# Mutating a minibinder against an ArsD family protein

The binder covered a largely helical surface of an arsenic metallochaperone ArsD family protein from Romboutsia, where hydrophobic side chains lay among charged ones. Structures and changes in binding all came from computer predictions, not from lab measurements.

Target: MKKMKIFESAECTVEQTPGAKKDLELMRVHIILSTLRSNGIDVERYNIVYDKSPFIENKKVYMILEDDGIESLPIIVIDDEVVMVGRYPSRGEFAKLLGISKNILINKQNNGILRYLDM

Starting binder, 68 residues: SDEERRRRLRELQKQMFRVQGEILSGGASPELLRTLNDLVDEYERESPDTDPSRITAAFFREFLEEQQ

This is the structural model for those sequences.
């Protein structure tokens, strides 16, 4: 199974009252990752405020930070390969990148809210 | 100008990461530590008081503290 790691900034914390476009994106990601976890697929997340070592130890991630700064976050890595910079994957992109069926992310309980949040 | 200030901040940030990278790969010298500290001081003076700016500065300040 491919291993996905998401390197994030502190600004990626979900607010209590989502209203900004950034907050809606983070809520969408939270729901997708929770659904993945419920299906036995655990995605590693590193927050630059709390998890500094992964950012320093991953030379590819560090080089992107050196070139483009902390504003280059989020950075998505699969098996030591950078696959996305500067944005979170869509629901379909998560499935494609992980090599899983999109149907795992489309169930009756969350399909409506995920479609709404896929702005 | 505001555009010129943003360009300076981006250059400072790039230099801070580069100097930190040199310390991590080759070890801390008094000169490299002084250089990084001076860059962070300048960044804080020039940057707006925003969450991204505070996170950037704190990232390097905490690294410098660990090198004591």

The binder's helix 1 lay against target I56 and the stretch from Y62 to I70, while helix 3 met target I48, V49, K52 and I56. Each round was built on the reference, meaning the best design so far.

## Round 1: R18Y

With R18Y applied, predicted binding was greatly reduced. Binder R18, on helix 1, had packed against target E66 and formed a salt bridge with it. Tyrosine cannot supply that positive charge, which may explain why the variant had no reliable docked position. The reference stayed.

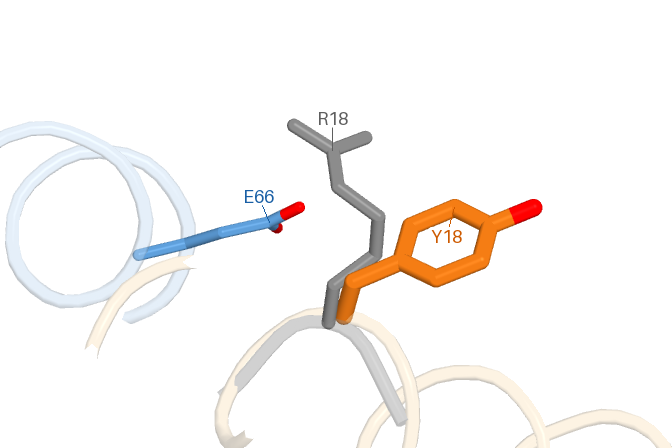
R18Y near target E66, overlaid on the earlier pose, with the old side chain gray, the new one orange and target residues blue. Only one of the repeated predictions is pictured each time, with dashes for its possible hydrogen bonds; only those that persist from model to model count as bonds in the text.

## Round 2: F17R

F17R was likely very detrimental to binding and was dropped. Binder F17, on helix 1, had rested against target Y62, L65 and E66, with a backbone hydrogen bond to Y62. No convincing complex emerged with arginine, perhaps because a flexible, charged chain replaced a flat hydrophobic ring.

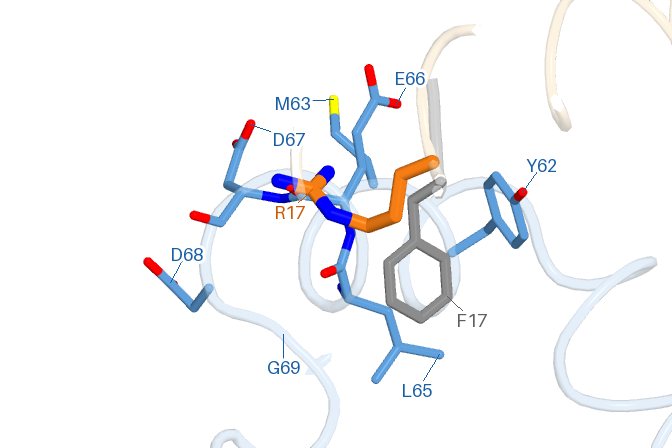
F17R overlaid on the earlier pose, near target Y62, L65 and E66.

## Round 3: R8A and E62S

With R8A and E62S in place, predicted binding was much stronger, and this became the reference. Binder position 8, on helix 1, had no consistent target contact before or after. On helix 3, S62 hydrogen-bonded to target K52, replacing the glutamate's salt bridge. Binder E66 now paired with K52, and binder P52 met target E71.

The smaller serine may have let the lysine engage both partners, though neither mutation was tested alone.

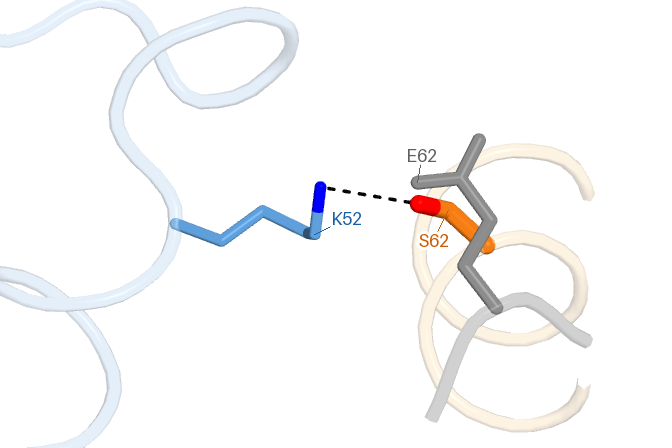
E62S beside target K52.

## Round 4: K14R

With K14R applied, predicted binding was maintained, so the reference stayed. Lysine and arginine at this helix 1 position both only grazed target E66 and D67, and swapping them kept the charge. Binder P52 lost its contact with target E71 at no apparent cost.

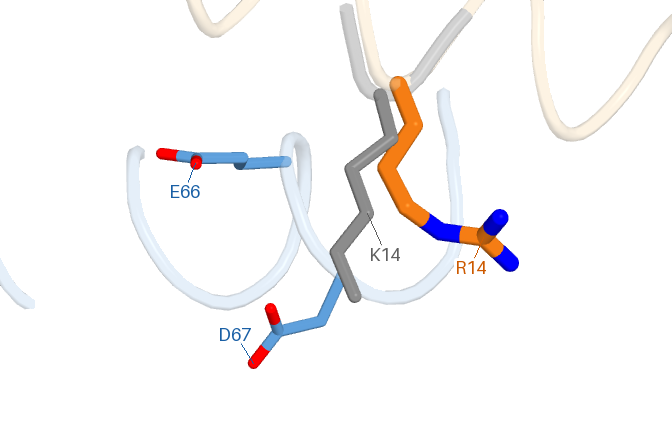
K14R beside target E66 and D67.

## Round 5: F17E, F59M and E66D

Together, F17E, F59M and E66D were likely very harmful to binding and were discarded. Binder F17 had covered target Y62 and L65, while on helix 3, F59 had packed against target I48, K52 and I56, and binder E66 had paired with K52. The variant could not be placed with confidence. Losing two aromatic rings seemed a likelier cause than shortening an acid.

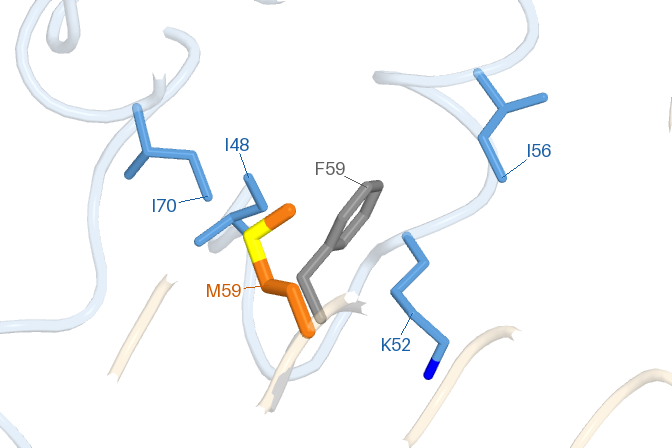
F59M overlaid on the earlier pose, among target I48, K52, I56 and I70.

## Round 6: K14M and Q20G

With K14M and Q20G in place, modelled binding was far weaker, and the reference stayed. Binder M14 remained peripheral, like the lysine. Binder Q20 had packed against target Y62 and hydrogen-bonded to it, whereas glycine hardly reached it. Binder G21 and L24 picked up contacts with Y62, but R18 lost its salt bridge to target E66. Glycine may also have destabilized helix 1.

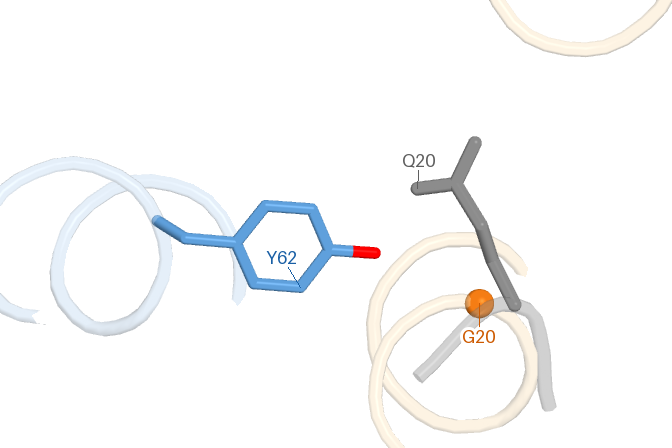
Q20G beside target Y62.

## Round 7: D51Y, R54N and S62E

With D51Y, R54N and S62E applied to helix 3, predicted binding fell sharply, and none was kept. Binder Y51 hydrogen-bonded to target S9, replacing an aspartate uncomfortably close to target E15. N54 brushed E15, where arginine had made no lasting contact, and binder E62 regained its salt bridge to target K52.

These plausible contacts did not explain the loss, although undoing the serine from round 3 may have contributed.

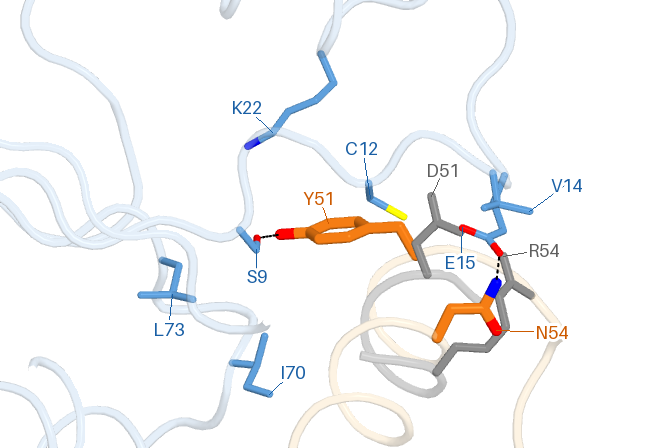
D51Y and R54N near target S9, V14 and E15.

## Round 8: F59E

F59E was likely severely detrimental to binding and was not kept. Binder F59 had lain against target I48, I56 and K52, and the glutamate variant had no dependable pose. Even with a lysine nearby, putting a carboxylate between two isoleucines was probably too costly.

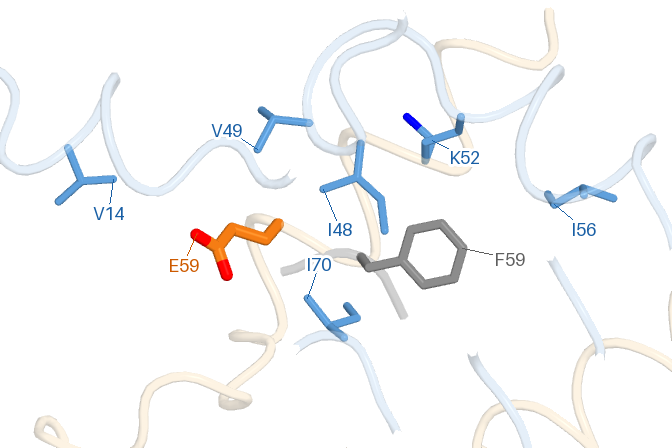
F59E overlaid on the earlier pose, among target I48, V49, K52 and I56.

## Round 9: F17D, L24F and R54E

With F17D, L24F and R54E in place, predicted binding was much weaker, so the reference stayed. Binder L24, on helix 1, had touched target I56, while R54 had no regular partner. No trustworthy complex formed. Replacing binder F17 with an acid beside target E66 was a plausible cause, but the three effects could not be separated.

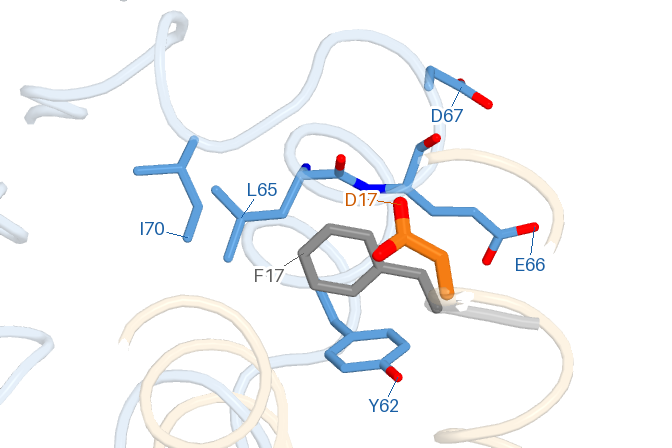
F17D overlaid on the earlier pose, near target Y62, L65 and E66.

## Round 10: G21R

With G21R applied, predicted binding was enhanced, giving a new reference. Glycine on helix 1 had scarcely touched target Y62. Arginine packed against that ring, made a backbone hydrogen bond to it and formed a salt bridge with target E66. Target I70 also gained contacts with binder F17, T56 and F59, while losing I55.

Arginine's long chain and charged tip apparently suited a tyrosine next to an acid, and it favors helices more than glycine does.

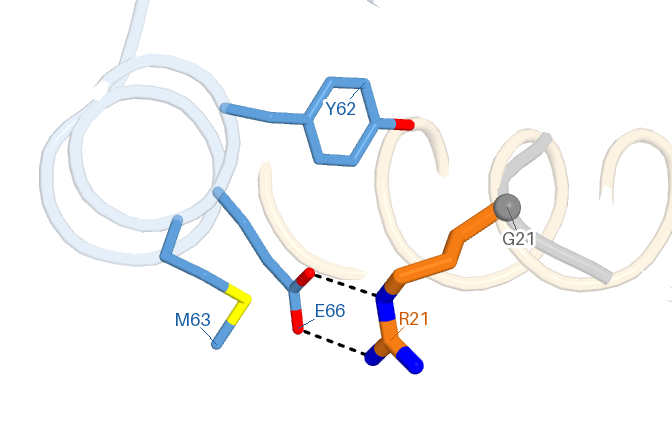
G21R beside target Y62, M63 and E66.

## Round 11: F17M

F17M was likely very unfavorable for binding and was dropped. Methionine kept the backbone hydrogen bond and the packing with target Y62, L65 and E66, but missed I70, and binder R18 stopped packing on E66. With so much preserved, the result suggested that the ring's shape and rigidity mattered beyond hydrophobicity alone.

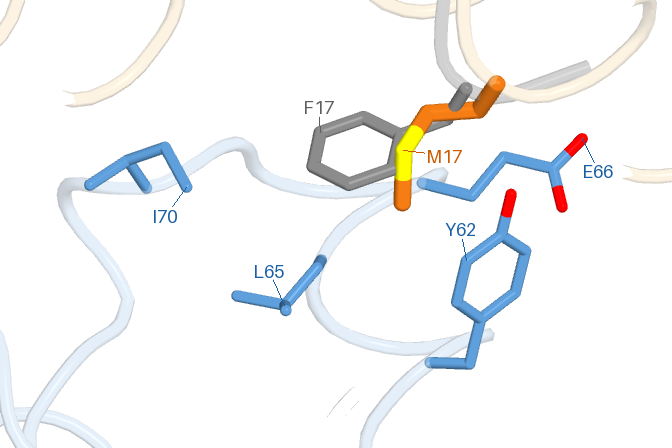
F17M among target Y62, L65, E66 and I70.

## Round 12: R10M, P52V and F59L

With R10M, P52V and F59L in place, computed binding was far weaker, and the reference stayed. On helix 1, M10 gave up the arginine's hydrogen bond to the target D68 backbone and its salt bridge to target E71. On helix 3, V52 packed against target I70 and E71, where proline had only skimmed E71. Binder L59 kept target I48 and reached V49, but lost K52 and I70.

Either the lost polar contacts or the missing ring could have outweighed the new packing.

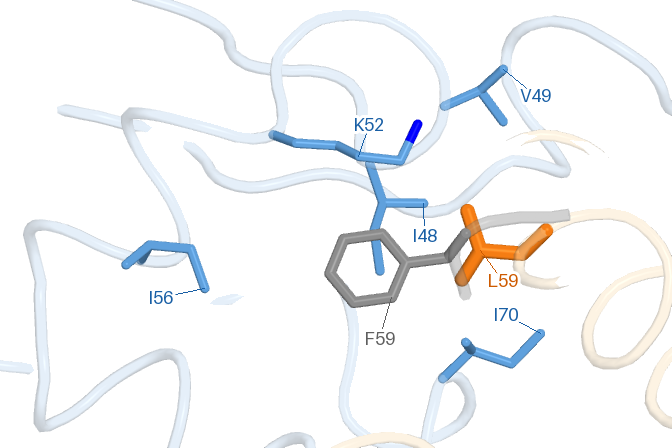
F59L among target I48, V49, K52, I56 and I70.

## Round 13: F17V and L24Y

With F17V and L24Y applied, predicted binding was greatly reduced, and both were discarded. The model could not settle on a pose. Valine was probably too short to cover target Y62 and L65 as binder F17 had, and tyrosine may have been too bulky where binder L24 had met target I56.

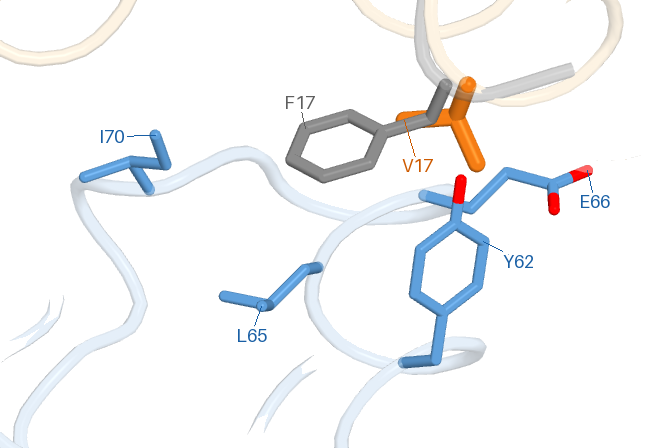
F17V overlaid on the earlier pose, near target Y62, L65, E66 and I70.

## Round 14: L24V, D51E and E66D

L24V, D51E and E66D were likely beneficial for binding as a set, and became the reference. Binder V24 still packed on target I56, and D66 kept the salt bridge to target K52. Binder E51 lost the aspartate's faint contact with target T13.

Elsewhere, binder Q20, I55 and F59 gained packing with target I56, I70 and F55, respectively, while binder Q13 let go of target G69 and I70, and F17 left I70. The shorter side chains may have allowed a closer fit, but no single mutation could be credited.

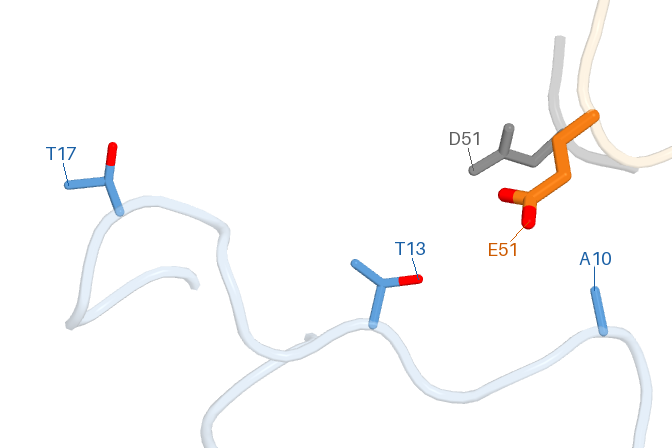
D51E near target A10, T13 and T17.

## Round 15: L9A

With L9A in place, predicted binding was about the same, and the reference stayed. Neither side chain at this helix 1 position engaged the target consistently. Binder K14 lost its packing on target D67, apparently without consequence.

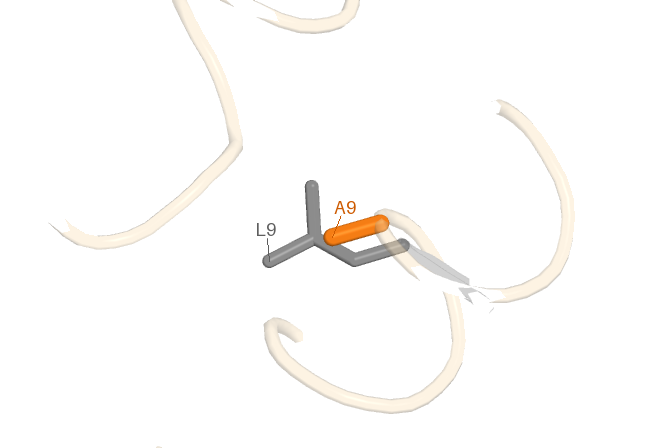
L9A, with no target residue close enough to be drawn.

## Round 16: K14R, F17M and R21S

With K14R, F17M and R21S applied, predicted binding was reduced, and they were not kept. Binder R14 only brushed target D67, where lysine had packed. M17 kept the phenylalanine's partners, while S21 lost the salt bridge to target E66 and most contact with Y62. New hydrogen bonds from binder Q13 to the backbone of target L65 and E66 did not compensate. Rounds 4, 10 and 11 pointed to positions 17 and 21 as the likelier causes.

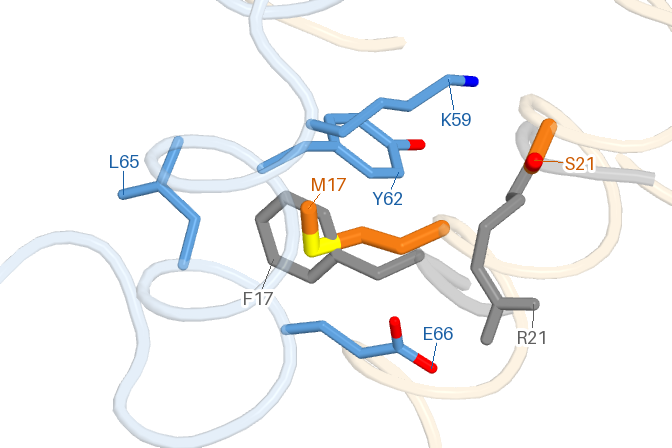
F17M and R21S near target Y62, L65 and E66.

## The final design

The best design came from round 14 and carried R8A, G21R, L24V, D51E, E62S and E66D. It had a confidently modelled interface and was predicted to bind far better than the start.

Final binder: SDEERRRALRELQKQMFRVQREIVSGGASPELLRTLNDLVDEYERESPDTEPSRITAAFFRSFLEDQQ

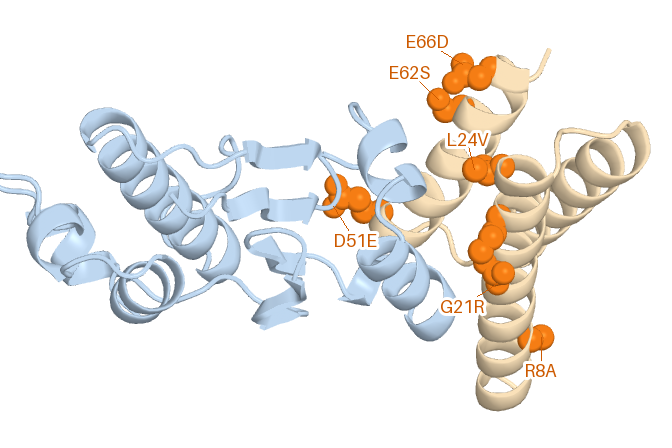
The whole final complex, with the target pale blue, the binder pale orange and side chains that differ from the start as orange spheres.

## What this target wants from a binder

The predictions favored two phenylalanines on the binder: F17 against target Y62 and L65, and F59 against target I48, K52, F55 and I56. Every variant replacing either fared worse, although several carried other mutations too.

Around these, they favored binder arginines at 18 and 21 for target E66, and glutamine at 20 for target Y62. Target K52 was best served by binder serine at 62 with an acid at 66. Binder V24 and F63 covered target I56, and binder I55 covered target V49 and I70.

The predictions argued against putting charge at binder position 17 or 59, or giving up the arginine at 18. Glycine at 20 and aromatics at 24 also looked unfavorable, though these appeared only in combinations.